Designing a minibinder for a fungal Ecp2 domain

The target is an Ecp2 effector protein domain-containing protein from the fungal family Sordariaceae, and the sequence used may be just one domain of it. The binding site is made mostly of loops, with a few stretches of helix and strand, and mixes charged side chains with greasy ones.

Target sequence: MVNLLTLSFAAVALTPLAGAVPTTRDVASAPAPFSFAKWVDDIIAKPEEAATPQQALDAYYAYVNSTSTDNVLPETASKMHKRAMCNTVVGKQAPIPDAVECINYLARLNTQTCEVYRGTNHVSFVVRGNAEMIGVRPDTNGASTICNNVARAGGKIMDACSRADNTVEGEEITPDAAAIAVHIIQRGGY

The starting binder is a helical protein of 84 residues: DEYNISEKIIETAKKNLRKAIDSGEVDWINVRYGLLVLRAADDPALEELMKRLLELYAKKAETDPEYREQYEQLKKIYKNYFED

The structures and effects described here are a structural model's predictions, plausible but untested by experiment. Each variant is built on the best design so far, called the template, and compared with it. Mutations are always in the binder, whose second and fourth helices and N-terminal loop face the target.

Relative to the starting template, Asn80 to Ala seems to leave predicted complex formation unaffected. Neither side chain makes lasting contact with the target from this spot on the fourth helix, so the asparagine stays.

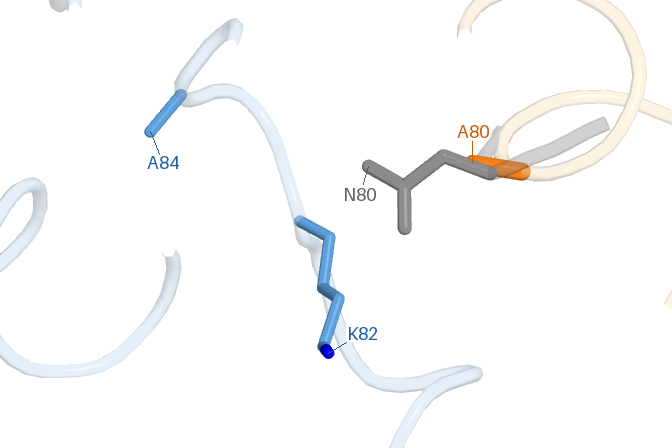
Asn80 to Ala near target Lys82 and Ala84, with the old side chain in gray, the new one in orange and target residues in blue. Dashes in these pictures mark polar contacts in a single prediction; the text counts only contacts that most of the models share.

What the variant combining Arg32 to Met, Leu36 to Phe, Arg39 to Asn and Tyr81 to Trp does to predicted binding is reduce it sharply. In the template, Arg32 forms a salt bridge with target Glu171, Arg32 and Leu36 lie against target Met85, and Arg39 and Tyr81 engage target Arg83. The variant has no reliable bound structure, so no single mutation can be blamed.

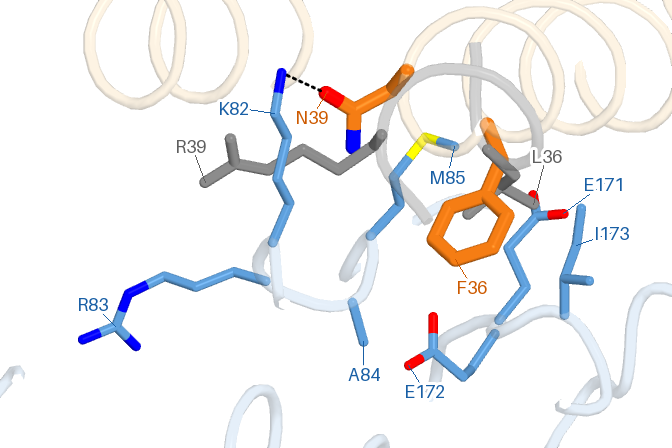
Leu36 to Phe and Arg39 to Asn beside target Arg83, Met85 and Glu171.

Carrying Asn80 to Phe, the modelled complex appears more stable than the template. The ring rests against target Lys82, which neither asparagine nor alanine steadily touches. A lysine's long hydrocarbon stem suits an aromatic partner, which probably explains the gain. This becomes the template.

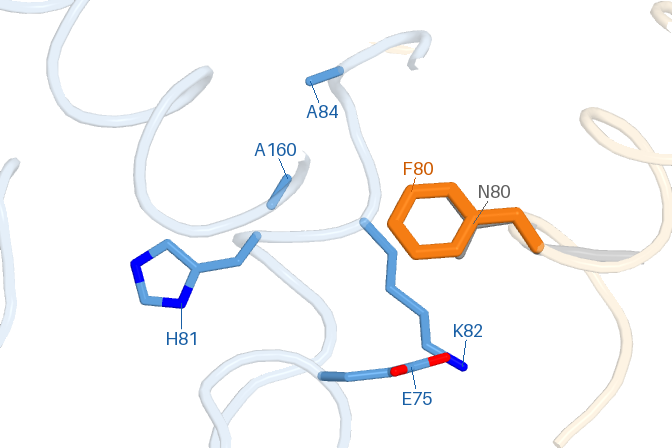
Asn80 to Phe near target His81, Lys82 and Ala84.

What Glu2 to Gln, Asn4 to Ser, Tyr33 to Phe and Arg39 to Tyr do together, basically, is cut predicted binding heavily. Glu2 only grazes the target, but Asn4 hydrogen bonds backbone to backbone with target Ala177, Tyr33 bonds to target Arg137 and Ala179, and Arg39 bonds to the backbone of target Lys82. No dependable binding arrangement emerges, and the four effects cannot be separated.

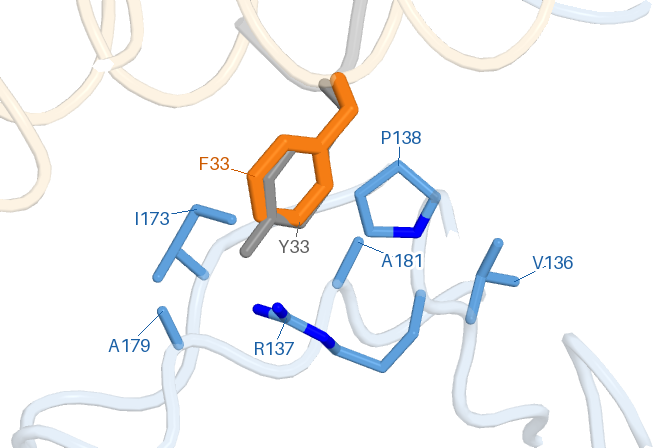
Tyr33 to Phe among target Arg137, Pro138, Ile173 and Ala179.

Relative to the template, Met50 to Val seems to disfavor complex formation in the model. Neither residue, on the third helix, steadily touches the target, yet Phe80 loses its hold on target Lys82. Valine is a poorer helix former and may disturb the bundle, though the contacts don't establish a cause.

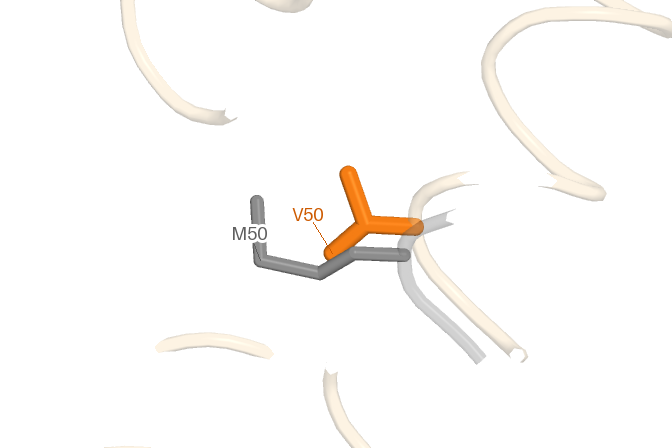
Met50 to Val, with no target residue close enough to draw.

What the Arg39 to Ile variant does to predicted binding is reduce it greatly. Isoleucine, on the second helix, still touches target Arg83 and adds target Met85, but cannot replace arginine's hydrogen bond to the backbone of target Lys82. Leu35 also slips off target Met85. A greasy contact seems a poor trade for that long polar reach.

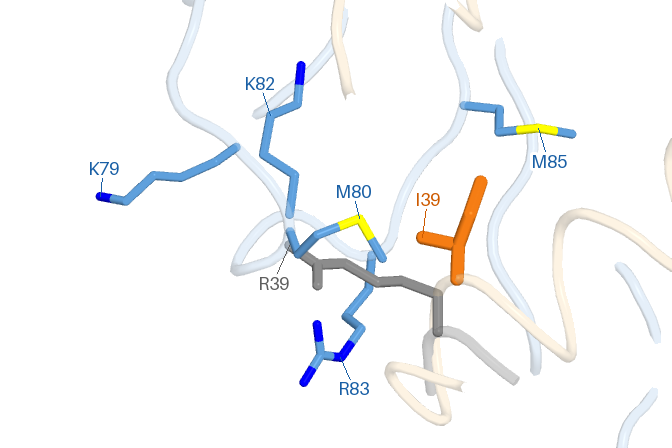
Arg39 to Ile beside target Lys82, Arg83 and Met85.

Carrying Tyr81 to Trp on its own, the predicted complex appears more stable than the template. Tyrosine leans on target Lys82 and Arg83 and bonds to the backbone of the latter. Tryptophan covers target Arg83 and Met85 and bonds to the backbone of target Ala84 instead. Binder residues Arg39 and Ala40 gain backbone hydrogen bonds to target Arg83, and Asp42 gains a salt bridge with it, so the larger ring seems to seat this whole loop better. The template now has Phe80 and Trp81.

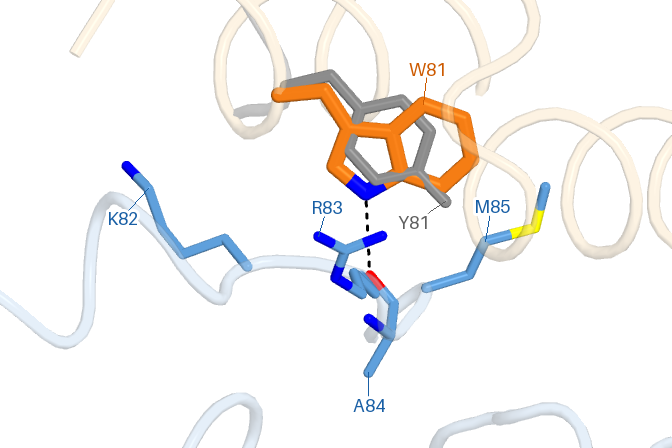
Tyr81 to Trp against target Lys82, Arg83, Ala84 and Met85.

What Asn4 to Asp does, basically, is leave predicted binding as it was. The backbone hydrogen bond to target Ala177 fades to a light touch, while the binder's Glu2 finds a salt bridge with target Lys156. The two may offset each other, and the template stands.

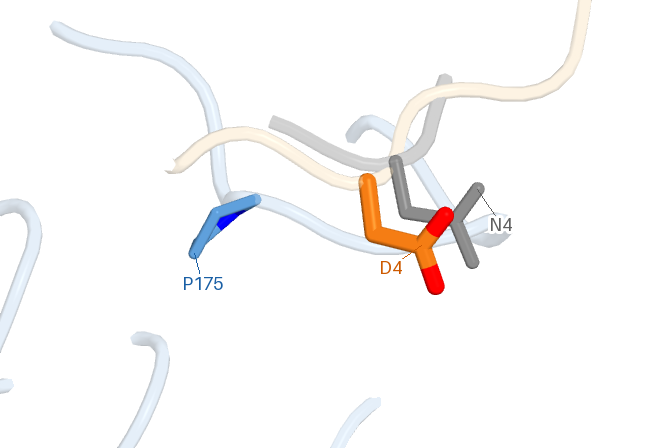
Asn4 to Asp near target Pro175.

Relative to this newer template, Arg39 to Ile seems to strongly disfavor predicted complex formation. Isoleucine again touches target Arg83 and Met85, but the hydrogen bonds to target Lys82 and Arg83 go. So do Asp42's salt bridge and the packing of Leu35 on target Met85 and Phe80 on target Lys82. Arg39 appears to organize the contacts around it.

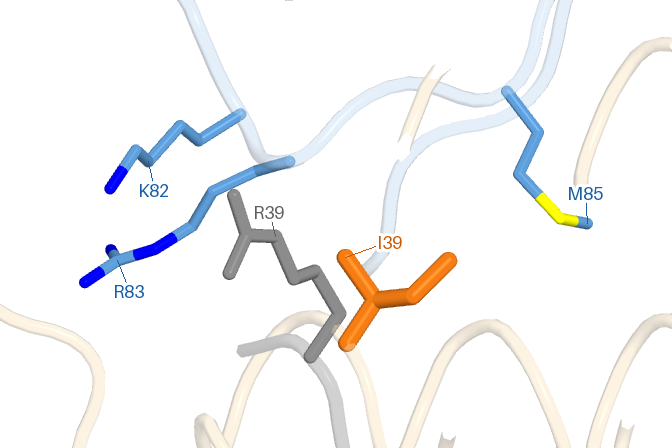
Arg39 to Ile alongside target Lys82, Arg83 and Met85.

What the Asn16 to Asp variant does to predicted binding is essentially nothing. This first-helix position has no steady target contact either way. Elsewhere, the binder's Asp84 trades its salt bridge with target Lys82 for a backbone hydrogen bond.

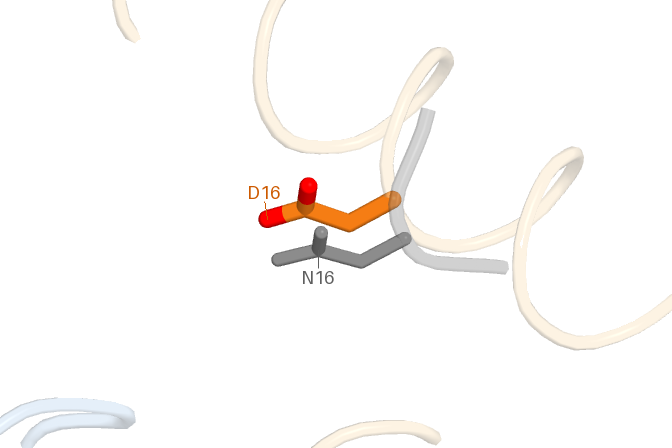
Asn16 to Asp, with no target residue within drawing range.

Carrying Tyr33 to Gly, the modelled complex appears far less stable than the template. From the second helix, tyrosine packs against target Pro138, Ile173 and Ala181 and hydrogen bonds to target Arg137 and the backbone of target Ala179. Glycine keeps none of this, presumably leaving a hole and loosening the helix too.

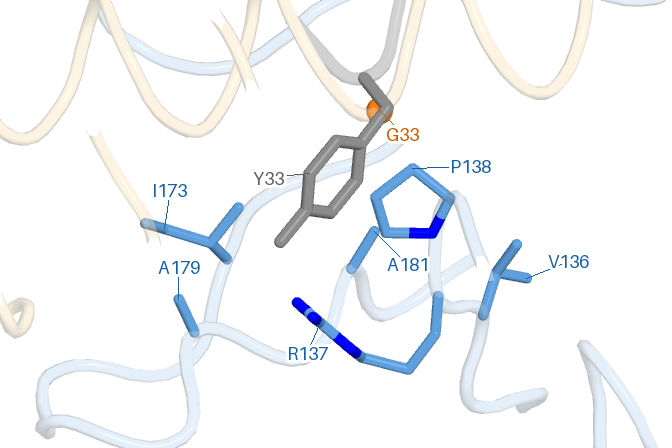
Tyr33 to Gly among target Arg137, Pro138, Ile173, Ala179 and Ala181.

What Ile29 to Thr does, basically, is leave computed binding unchanged. Both side chains only brush target Val136 and Tyr190, so a hydroxyl seems easily tolerated at this edge.

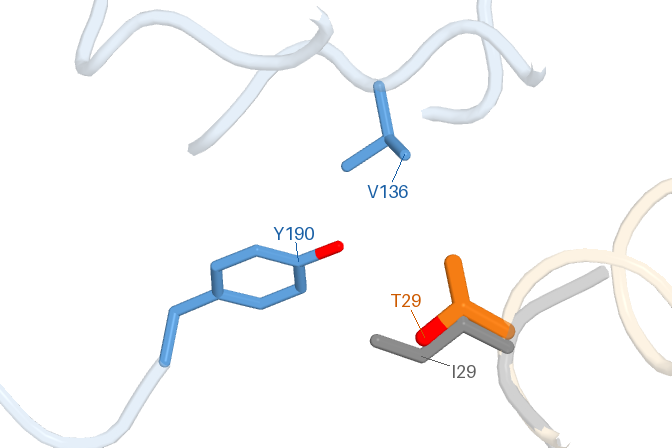
Ile29 to Thr near target Val136 and Tyr190.

Relative to the template, Glu2 to Asp seems to leave predicted complex formation unaffected. Neither acid holds on to the target. The salt bridge from Asp84 to target Lys82 disappears, at no evident cost.

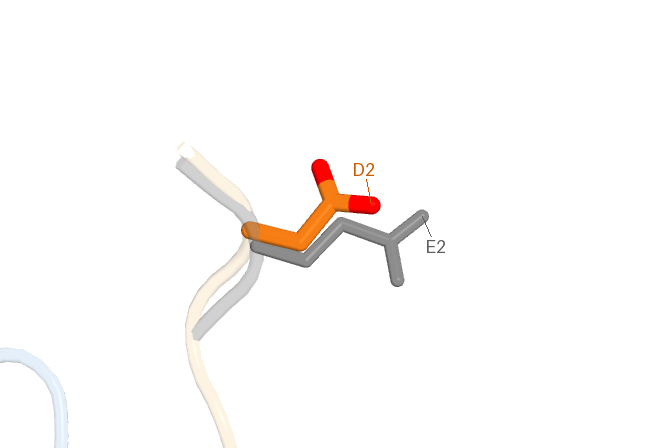
Glu2 to Asp, with no target residue near enough to show.

What the Asp84 to Ala variant does to predicted binding is next to nothing. Alanine gives up that same salt bridge and just skims target Lys82. A charge pair at a chain's flexible end is probably too exposed to water to contribute much.

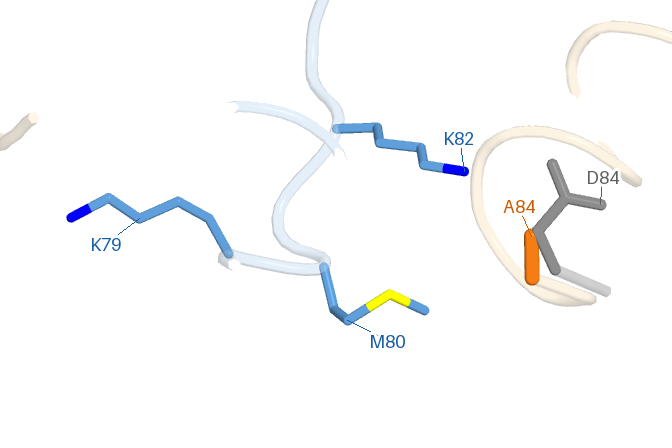
Asp84 to Ala near target Lys79, Met80 and Lys82.

Carrying Leu35 to Glu, the predicted complex appears much less stable than the template. Glutamate still touches target Met85, but the binder shifts, Leu36 leaves target Ile173, and Arg39 loses its bond to target Lys82. A charge likely sits badly against the greasy methionine, and the few new contacts elsewhere don't compensate.

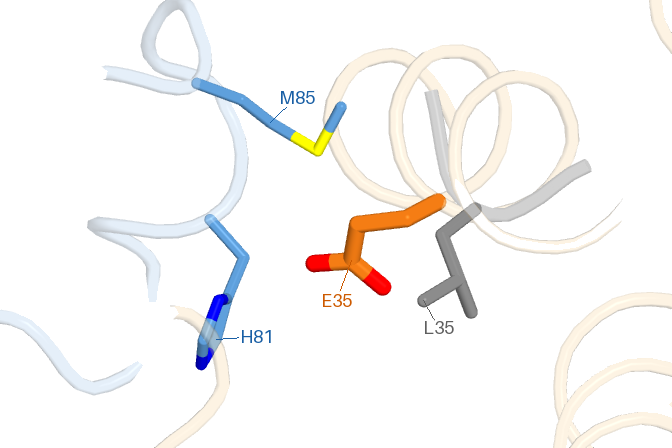
Leu35 to Glu beside target His81 and Met85.

What Tyr33 to Lys does, basically, is weaken predicted binding severely. Lysine touches target Val136 and Ala181 and even forms a salt bridge with target Glu171, but drops the contacts with target Arg137, Pro138, Ile173 and Ala179. Taken with the glycine result, this suggests the pocket needs a broad ring.

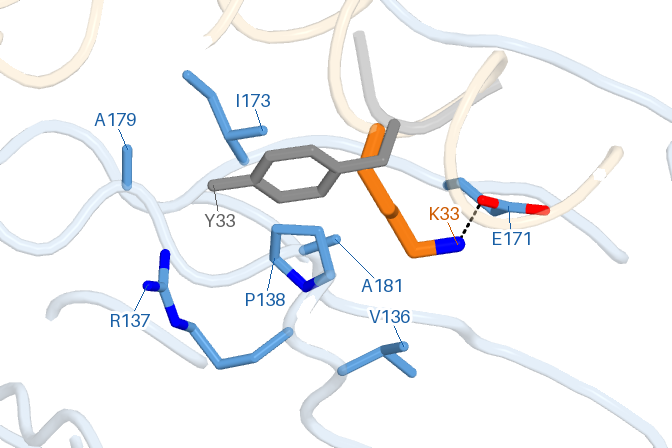
Tyr33 to Lys among target Val136, Glu171 and Ala181.

Relative to the template, the combination of Tyr3 to His, Tyr33 to Trp, Gln73 to Arg and Ile77 to Phe seems to favor predicted complex formation. His3 merely grazes target Pro175, giving up tyrosine's broad packing and its hydrogen bonds to target Lys156 and Glu172. Trp33 lies against target Arg137, Pro138 and Ala179, keeping the bond to the Ala179 backbone but not the one to Arg137.

On the fourth helix, Arg73 swaps glutamine's packing on target Thr88 for a hydrogen bond to the backbone of target Asn87, and Phe77 extends isoleucine's contact with target Met85 to Thr88 as well. The binder's Asn30, Leu36 and Val37 gain packing, while Glu69 leaves target Val90. The larger rings may fill the interface better, but no mutation can be credited alone. All four join the template.

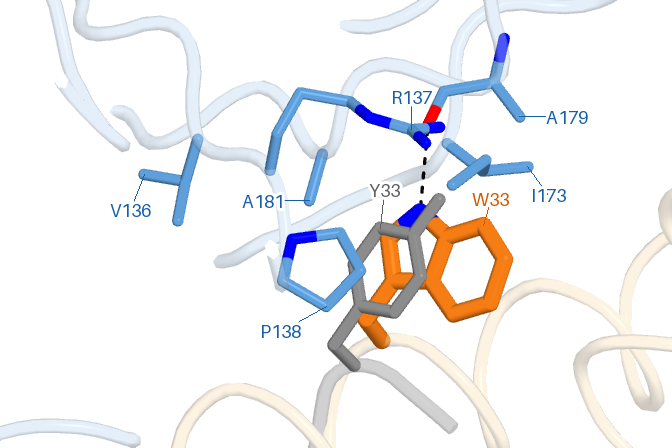
Tyr33 to Trp among target Arg137, Pro138 and Ala179.

What the Asn4 to Met variant does to predicted binding is essentially nothing. Backbone hydrogen bonds to target Pro175 and Ala177 give way to glancing contact, while the binder's Ile5 settles on target Ile173. As with aspartate, the loop seems able to compensate, and Asn4 stays.

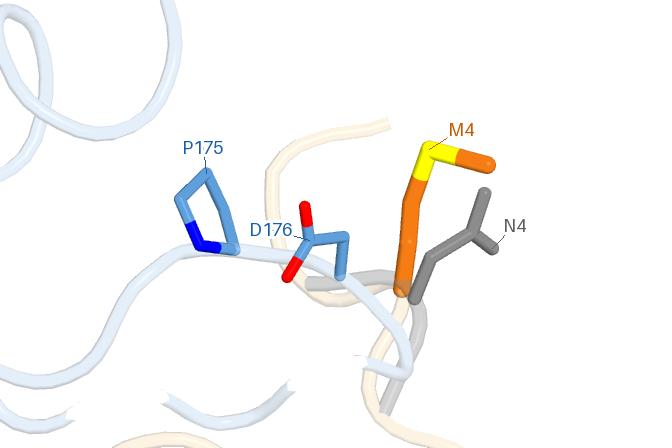
Asn4 to Met near target Pro175 and Asp176.

The best design overall carries Tyr3 to His, Tyr33 to Trp, Gln73 to Arg, Ile77 to Phe, Asn80 to Phe and Tyr81 to Trp. It is predicted to bind far better than the starting design, with a confidently modelled interface.

Final sequence: DEHNISEKIIETAKKNLRKAIDSGEVDWINVRWGLLVLRAADDPALEELMKRLLELYAKKAETDPEYREQYERLKKFYKFWFED

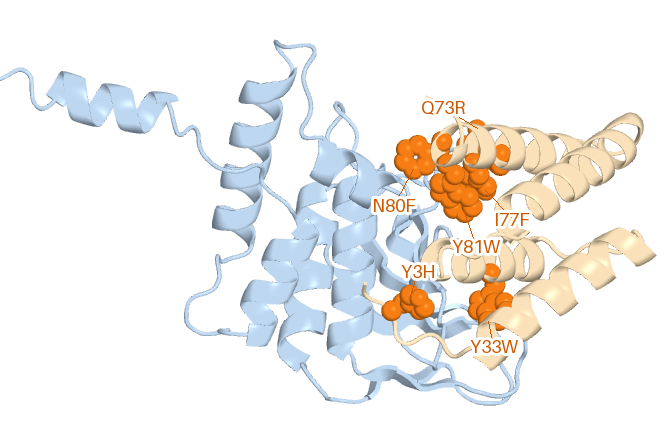
The whole final complex, with the target in pale blue, the binder in pale orange and side chains that differ from the start as orange spheres.

The predictions favor a binder that grips two patches. At the target's Lys82 to Thr88 stretch, they favor aromatic rings at binder positions 80 and 81, arginine at 39 to bond with the backbone, and nonpolar Leu35 against target Met85. Arg32, Leu36, Arg73 and Phe77 also line this patch, with Arg32 bridging to target Glu171, though none was tested alone. At the pocket around target Pro138 and Ala179, they favor a large aromatic at binder position 33 that can donate a hydrogen bond.

The same predictions argue against glycine or lysine at binder position 33, glutamate at 35, isoleucine at 39 and valine at 50, even though that last position lies off the interface. Positions 2, 4, 16, 29 and 84 tolerate the substitutions tried, and a new salt bridge is not expected to make up for lost aromatic packing.